# Shaping an antibody Fv against a Methanobrevibacter protein

A lone tyrosine, with its broad ring and polar tip, stood on a strand at the site studied here, with helices and a short loop nearby. The target was the dinitrogenase iron-molybdenum cofactor biosynthesis domain-containing protein from Methanobrevibacter, and the binder was an antibody Fv.

Target sequence: MSYKVAIASNDGVNVNEHFGRAEKFLIYEIHEDETYELLETRKANASCVGDGNNGNQRNKVIKLIFDVQVVLVANVGPGAIDDLINNDIKPYATSFTIENALNELIKIDNG

Starting design: VH: QVQLVQSGAEVKKPGASVKVSCKAFGYTFTEYEMHWVRQAPGQGLEWVGWINPNNGNTNYAQKFQGRVTMTRDTSISTAYMELSRLRSDDTAVYYCARPLGIMRAFPIWGQGTMVTVSS VL: DIQMTQSPSSVSASVGDRVTIACRASESVSFYLNWYQQRPGKAPQLLIYAANNLESGVPSRFSGSGSGTDFTLTINSLQPEDFATYYCQQDLRFPLTFGGGTKLEIK

Backbone model:
């Protein structure tokens, strides 16, 4: 019913960070009544930020957002897509603002 | 109203090139990807590639690498697909299509442009 | 590339029938599966996105189900205007790929 969305953003307005290189993730909750709220920001430490091709790096990022159902990023590679889906996290790559992307996600869930 | 309007039908000889245009109306052209999908007569749908109209970045299906070029002119909200070194099996209707946004399901399609390649 | 296989390739049915069309992906696409209707001479029209979401303006007799590799489009109470070819399409990975189509013929 309600669920969490992790968003790779460095400015709090745009989905603008690559999955493996994001310095932080904004954690939103999507409510049953089609509202959303920012819950917290989770920062990737230096050991999480690095080259995005490392399987160990991807595992660290997935652990950081283990409890979300959806992740919104500017870009995500095929290996990361596989890892996310295997951990029950749905990735979407988008150039939308956070507001537009969350509204589209709500449309998907309630359609 | 959101609409994609494509250029008219083309007849070409093998070895030539074709450039199809797709003009967008009713939405902010640079905020959505533009995809190209083709359909040979009596056949199914085949994805050709896409362009990000904001920055010009492209992604092509491997089958078309080296023969397809996608460009855009943001001043007139128009995307282009050029296919070179045409052969008879390139005969198809070519569609431009705009995705939902975060998903690449296509609610908006151009009317299609028939490209016929014959000697 | 993810291969999308549709079955049957064609089906004949009567007005009022319930019709099901299957789509199978060569590897899991989770819920990244869309359905289109294409009437002769027209561009495809989106019916279903994200496996089971009905696009705006699409009649409620259309529904989608499934996840992973096996998906179904269902038309309840078939109408004369449903004569068309139906395509599934995955949008998990590039290249985006379509099924081969299912032609629905109405008697």
């Amino acid at each position: 019913m309600s669920y969490k969305v992790a968003i790779a953003s460095n400015d709090g307005v745009n989905v603008n960070e690559h999955f493996g290189r994001a310095e932080k993730f904004l954690i939103y909750e999507i409510h049953e009544d089609e509202t959303y709220e920012l819950l917290e920001t989770r920062k990737a430490n230096a050991s999480c930020v690095g080259d995005g091709n490392n399987g160990n790096q991807r595992n660290k990022v997935i652990k950081l957002i283990f409890d979300v159902q959806v992740v919104l990023v500017a870009n995500v590679g095929p290996g990361a897509i596989d890892d996310l889906i295997n951990n029950d996290i749905k990735p979407y790559a988008t150039s939308f603002t956070i507001e537009n992307a969350l509204n589209e996600l709500i449309k998907i869930d309630n359609g | 109203q959101v609409q994609l309007v494509q250029s008219g039908a083309e007849v070409k000889k093998p070895g030539a090139s074709v450039k199809v245009s797709c003009k967008a109306f009713g939405y902010t052209f640079t905020e959505y990807e533009m995809h190209w999908v083709r359909q040979a007569p009596g056949q199914g749908l085949e994805w050709v590639g896409w362009i990000n109209p904001n920055n010009g970045n492209t992604n092509y299906a491997q089958k078309f690498q080296g023969r397809v070029t996608m460009t855009r002119d943001t001043s007139i909200s128009t995307a282009y697909m050029e296919l070179s070194r045409l052969r008879s099996d390139d005969t198809a209707v070519y569609y431009c299509a705009r995705p939902l946004g975060i998903m690449r399901a296509f609610p908006i399609w151009g009317q299609g442009t028939m490209v016929t390649v014959s000697s | 590339d993810i291969q999308m296989t549709q079955s049957p390739s064609s089906v004949s049915a009567s007005v009022g029938d319930r019709v099901t069309i299957a789509c199978r992906a060569s590897e899991s696409v989770s819920f990244y599966l869309n359905w289109y209707q294409q009437r002769p001479g027209k561009a495809p029209q989106l019916l279903i996105y994200a496996a089971n979401n009905l696009e705006s303006g699409v009649p409620s007799r259309f529904s989608g189900s499934g996840s992973g590799t096996d998906f179904t489009l269902t038309i309840n109470s078939l109408q004369p205007e449903d004569f068309a070819t139906y395509y599934c399409q995955q949008d998990l990975r590039f290249p985006l790929t379509f099924g081969g189509g299912t032609k629905l013929e109405i008697k």

The prefixes H: and L: mark the binder's heavy and light chains, each numbered sequentially, and target residues carry no prefix. Every structure and outcome was computed, and none was measured in a laboratory. Each round altered the reference, the best design so far, and replacements were carried forward only if they improved on it.

## Round 1: H:R104Y

Tyrosine replaced an arginine in CDR-H3 whose contacts were unknown, because the starting design could not be placed reliably on the target. With H:R104Y in place, predicted binding was weaker than for the reference. The variant's placement was also uncertain, so no contact explained the loss.

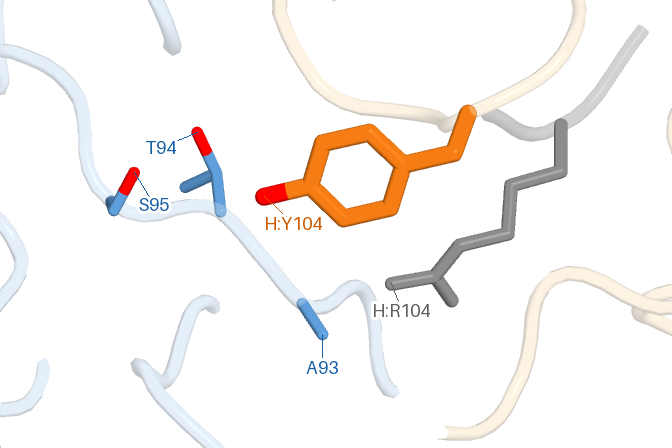
H:R104Y with target A93, T94 and S95, showing the old side chain in gray, the new one in orange and target residues in blue. Each close-up shows one of several predicted models, with close polar atoms joined by dashes; the text counts only contacts that most of the models share.

## Round 2: H:I102V and L:R93G

An isoleucine in CDR-H3 was shortened and an arginine in CDR-L3 lost its side chain; neither had known partners. According to the prediction, this variant bound worse than the reference. Its position remained unresolved, and the two effects could not be separated.

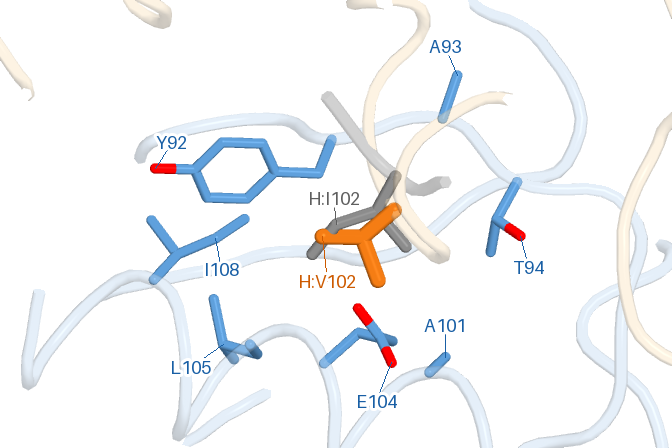
H:I102V with target Y92, T94, A101, E104, L105 and I108.

## Round 3: L:S30R

A long, positive arginine replaced a small CDR-L1 serine with no established contacts. With L:S30R, the binder was predicted to grip the target less well. No dependable arrangement emerged to show why.

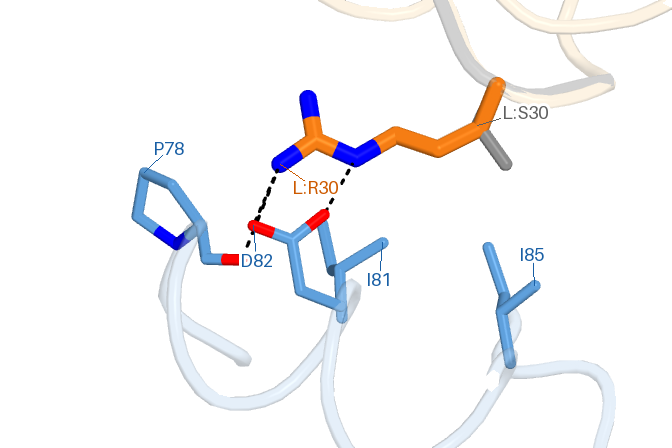
L:S30R with target P78, I81, D82 and I85, the old binder overlaid on the new pose.

## Round 4: H:L100G and H:R104G

Two CDR-H3 residues with undetermined contacts became glycine. With both in place, computed binding was weaker than for the reference. The complex stayed uncertain. Glycine frees the backbone, so the loop may have become too loose.

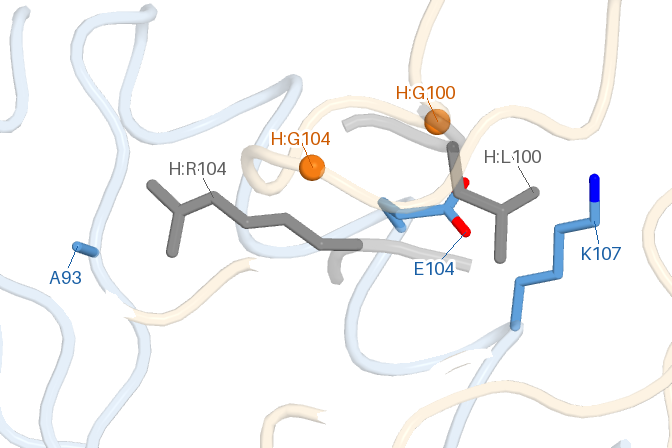
H:L100G and H:R104G with target A93, E104 and K107.

## Round 5: H:I102V

H:I102, still without assigned partners, was shortened to valine on its own. The prediction had this variant binding worse than the reference. No trustworthy contacts appeared, but removing one carbon evidently carried a cost even without L:R93G.

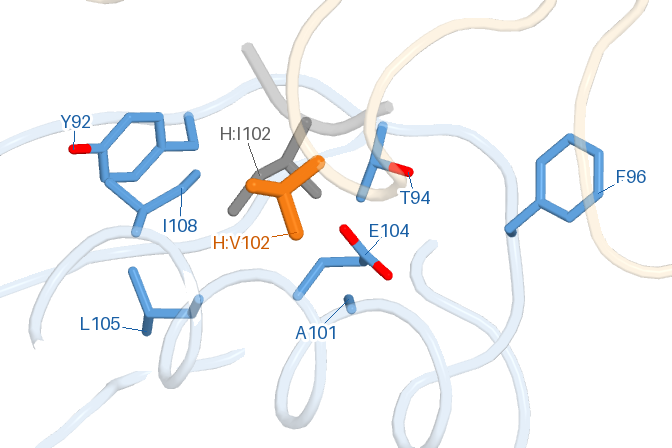
H:I102V with target Y92, T94, F96, A101, E104, L105 and I108.

## Round 6: H:L100G

H:L100, whose surroundings were unresolved, became glycine while H:R104 stayed intact. With H:L100G, the binder's modelled grip was poorer. Its placement remained doubtful, leaving lost hydrophobic surface and added flexibility as possible causes.

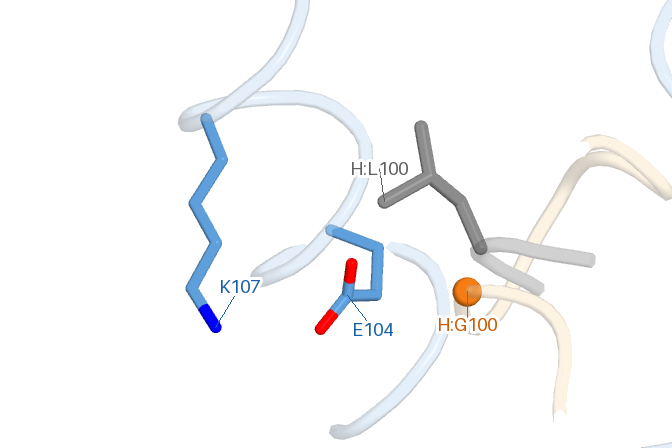
H:L100G with target E104 and K107.

## Round 7: H:R104S and L:L54F

Serine replaced the CDR-H3 arginine, and phenylalanine replaced a CDR-L2 leucine; neither original had defined contacts. With the pair in place, expected binding was weaker than for the reference. The structure was again unreliable, and neither replacement could be blamed individually.

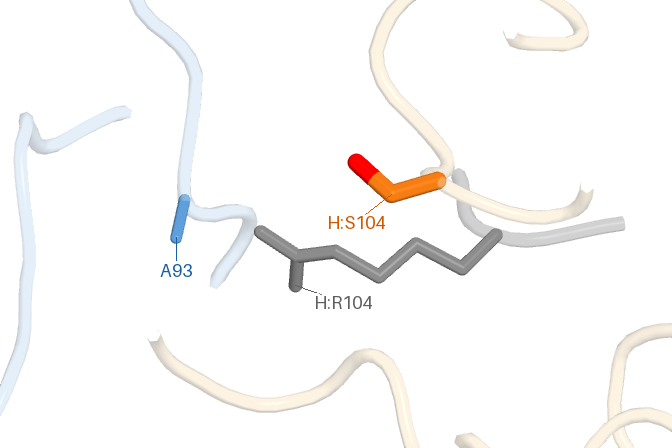
H:R104S with target A93.

## Round 8: H:R104V

The same arginine, its partners still unknown, gave way to a compact valine. According to the prediction, the variant bound worse than the reference. No firm placement resulted. Since both tyrosine and valine had fallen short, arginine's charge or flexible reach perhaps mattered.

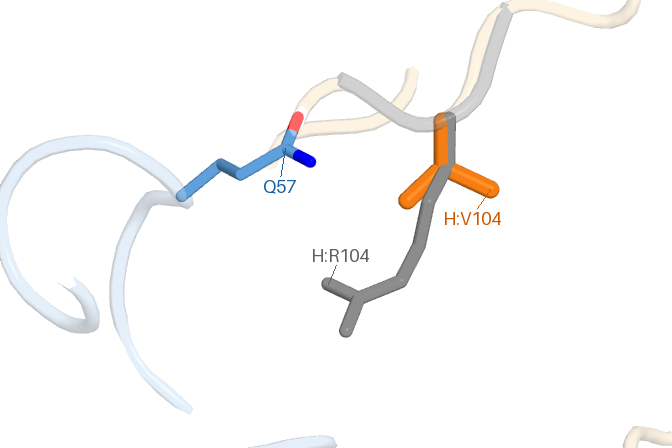
H:R104V with target Q57, the old binder overlaid on the new pose.

## Round 9: H:G101I

Isoleucine replaced a CDR-H3 glycine that had no established contacts. With H:G101I, the binder was predicted to grip the target far better, and this variant became the reference.

The complex now had a well-defined arrangement. H:I101 nestled against target F96, N100, A101 and E104 and made backbone hydrogen bonds with T94 and E104. Isoleucine branches at its β-carbon, which restricts the backbone, so it probably both covered a hydrophobic patch and held the loop in a shape suited to hydrogen bonding.

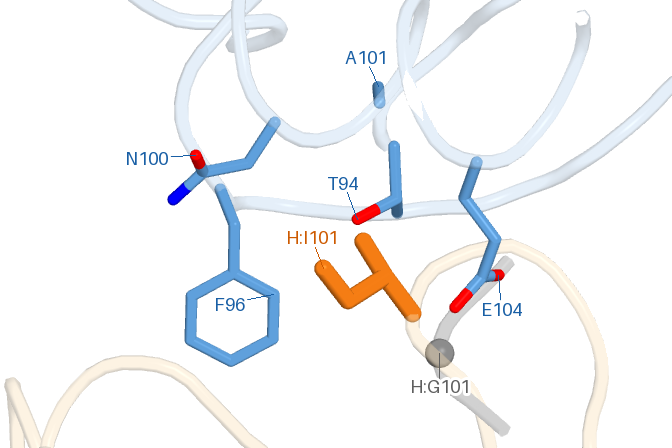
H:G101I with target T94, F96, N100, A101 and E104.

## Round 10: L:S30D

Aspartate replaced L:S30, which only grazed target I85. With L:S30D in place, predicted binding was about the same as for the reference, so serine stayed. The aspartate rested against I85 but also approached the negative D82, and repulsion may have cancelled the benefit of closer contact.

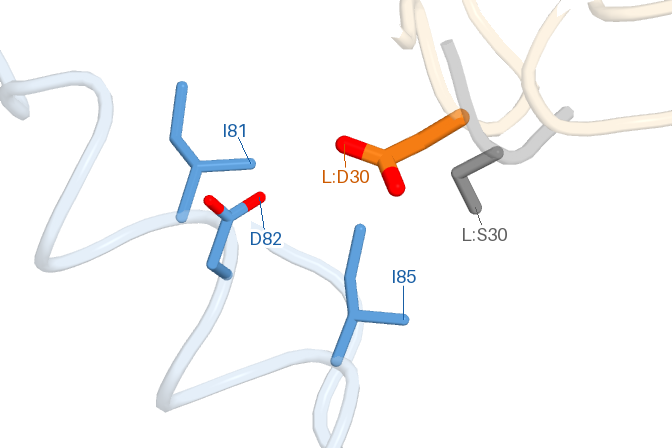
L:S30D with target I81, D82 and I85.

## Round 11: H:R104W

Tryptophan replaced H:R104, which made no persistent contact with the target. The prediction had this variant binding far worse than the reference.

Tryptophan found no lasting partner either, while H:M103 lost its contact with target Y92 and L:R93 lost its contact with P78. The effect therefore seemed indirect: arginine may have supported a loop arrangement that its substitutes could not.

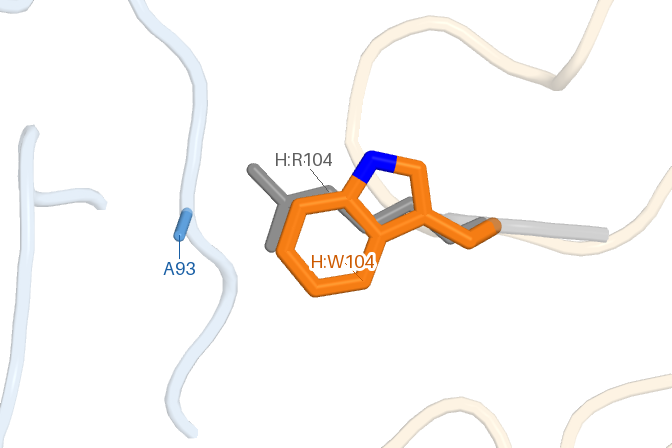
H:R104W with target A93.

## Round 12: H:L100N

H:L100, which lay against target E104, became asparagine, similar in size but polar. With H:L100N, the binder's computed grip was far worse.

Asparagine still touched E104, and H:I102 gained contact with that residue, so the contacts did not explain the drop. Together with the glycine result, it suggested a need for leucine's nonpolar bulk.

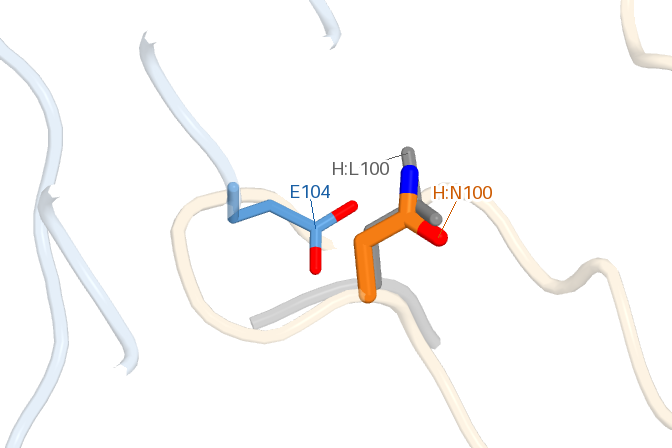
H:L100N with target E104.

## Round 13: H:I101L

Leucine replaced its isomer H:I101, which touched target F96, N100, A101 and E104 and made backbone hydrogen bonds with T94 and E104. With H:I101L in place, modelled binding was far weaker than for the reference.

All those contacts persisted and so offered no explanation. Leucine and glycine both lack a β-branch, which hinted that isoleucine's exact shape mattered beyond its hydrophobicity.

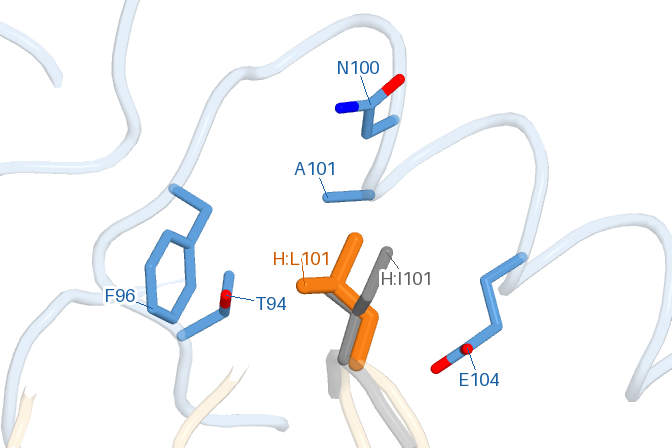
H:I101L with target T94, F96, N100, A101 and E104.

## Round 14: H:N52Q

H:N52 in CDR-H2, which leaned on target F96, was lengthened to glutamine. According to the prediction, the variant bound worse than the reference. Glutamine formed a hydrogen bond with S95 but gave up F96, suggesting that the polar contact did not repay the lost fit against the ring.

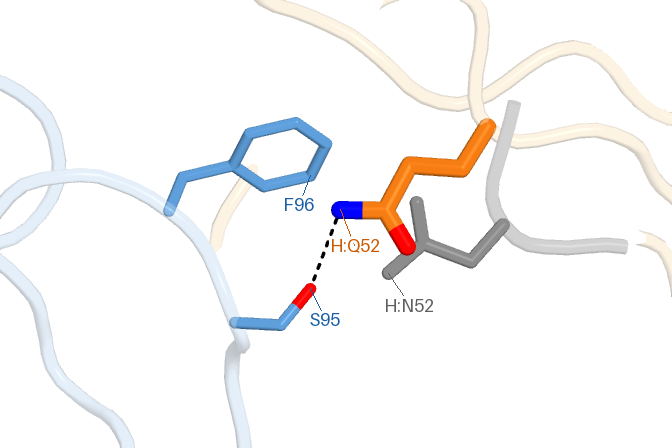
H:N52Q with target S95 and F96.

## Round 15: H:M103L

Leucine replaced H:M103, a CDR-H3 residue resting on target Y92. With H:M103L, the binder was predicted to grip the target better, and the replacement joined H:G101I in the reference.

Leucine met the same tyrosine, so no new partner accounted for the gain. Being less flexible than methionine, it may have sacrificed less freedom in settling against the ring.

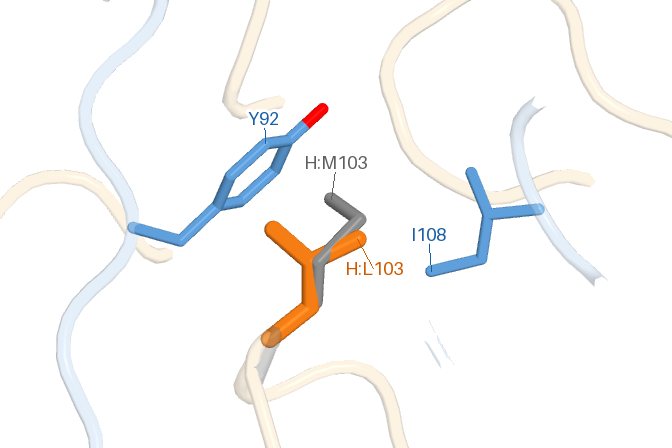
H:M103L with target Y92 and I108.

## Round 16: H:Y32I and L:L92W

Isoleucine replaced H:Y32 in CDR-H1, which brushed target F96, and tryptophan replaced L:L92 in CDR-L3, which sat against I81. With both in place, expected binding was far weaker than for the reference.

H:I32 still only skimmed F96, while L:W92 reached P78 as well as I81. The wider contact did not explain the loss. Crowding by tryptophan or removal of a supporting tyrosine was possible, but neither was tested alone.

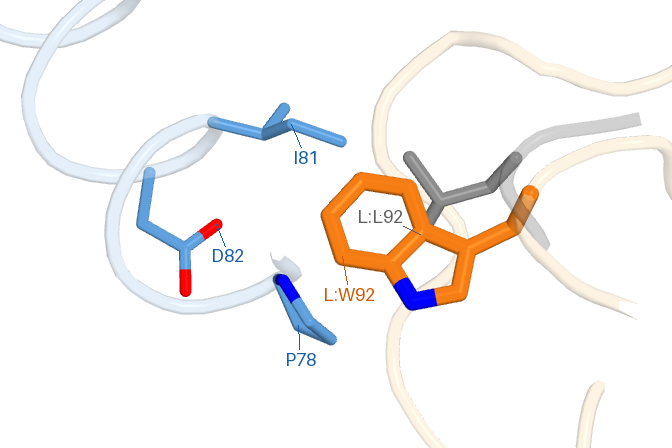
L:L92W with target P78, I81 and D82.

## Round 17: H:N52G and L:S30G

Glycine replaced both H:N52, which in the current reference touched target F96 and hydrogen-bonded to S95, and L:S30, which just reached I85. The prediction had this variant binding far worse than the reference.

H:G52 kept no stable contact, whereas L:G30 retained the faint touch on I85. That made the heavy-chain replacement the likelier cause, although the pairing left this unproven.

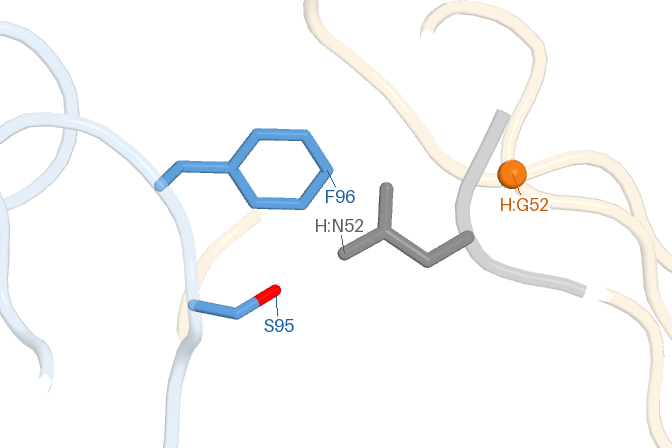
H:N52G with target S95 and F96.

## Round 18: L:S30Y and L:Y32F

In CDR-L1, tyrosine replaced L:S30, which grazed target I85, and phenylalanine replaced L:Y32, which hydrogen-bonded to the backbone of P91. With this pair, the binder's predicted grip was better, and both were kept.

L:Y30 lay across the helical residues I81, D82 and I85 and hydrogen-bonded to D82. L:F32, lacking a hydroxyl, lost the bond to P91 and only brushed I85 and P91. Elsewhere, H:R104 gained a hydrogen bond to the backbone of A93, and L:R93 left P78. The new tyrosine's ring and hydroxyl plausibly suited this partly hydrophobic, partly acidic surface, but the gain could be credited only to the pair.

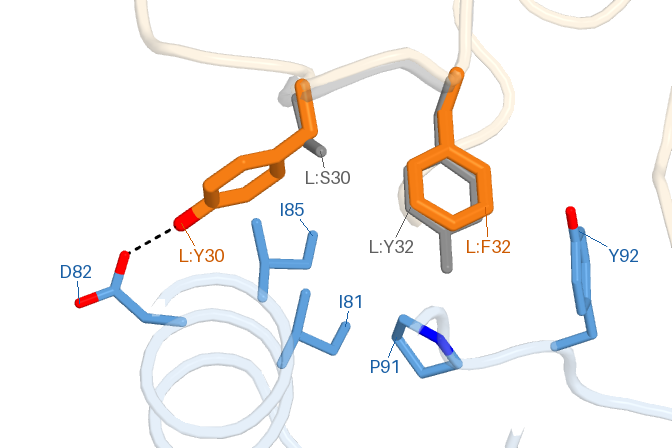
L:S30Y and L:Y32F with target I81, D82, I85, P91 and Y92.

## The resulting design

The best design overall came from round 18 and carried H:G101I, H:M103L, L:S30Y and L:Y32F. It had a confidently modelled interface and was predicted to bind far better than the start.

Final design: VH: QVQLVQSGAEVKKPGASVKVSCKAFGYTFTEYEMHWVRQAPGQGLEWVGWINPNNGNTNYAQKFQGRVTMTRDTSISTAYMELSRLRSDDTAVYYCARPLIILRAFPIWGQGTMVTVSS VL: DIQMTQSPSSVSASVGDRVTIACRASESVYFFLNWYQQRPGKAPQLLIYAANNLESGVPSRFSGSGSGTDFTLTINSLQPEDFATYYCQQDLRFPLTFGGGTKLEIK

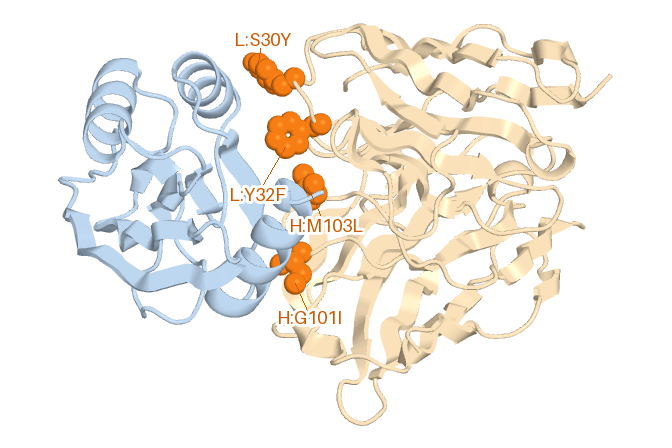
The whole final complex, with the target pale blue, the binder pale orange and side chains that differ from the start as orange spheres.

## What the target wanted from a binder

The predictions favored a closely fitted hydrophobic stretch in CDR-H3. Its anchor was isoleucine at H:101, beside target F96 and A101, with backbone hydrogen bonds to T94 and E104. Leucine was preferred at H:100 against E104 and at H:103 against Y92. Isoleucine at H:102 spanned Y92, T94, A101, L105 and I108, and arginine remained the best residue tried at H:104.

Around this core, the predictions favored asparagine at H:52, meeting S95 and F96, and tyrosine at L:30, paired with phenylalanine at L:32, along the helix bearing D82. L:L92 on I81, H:E33 on F96, L:F31 on K90 and Y92, and framework L:Y49 on I108 completed the interface, though none was varied alone.

The predictions disfavored glycine or asparagine at H:100, uncharged substitutes at H:104, and the combination of H:Y32I with L:L92W. Charge of either sign at L:30 brought no benefit. Even the conservative replacements H:I101L, H:I102V and H:N52Q weakened predicted binding, so at these positions side-chain length and branching appeared to matter as well as chemical class.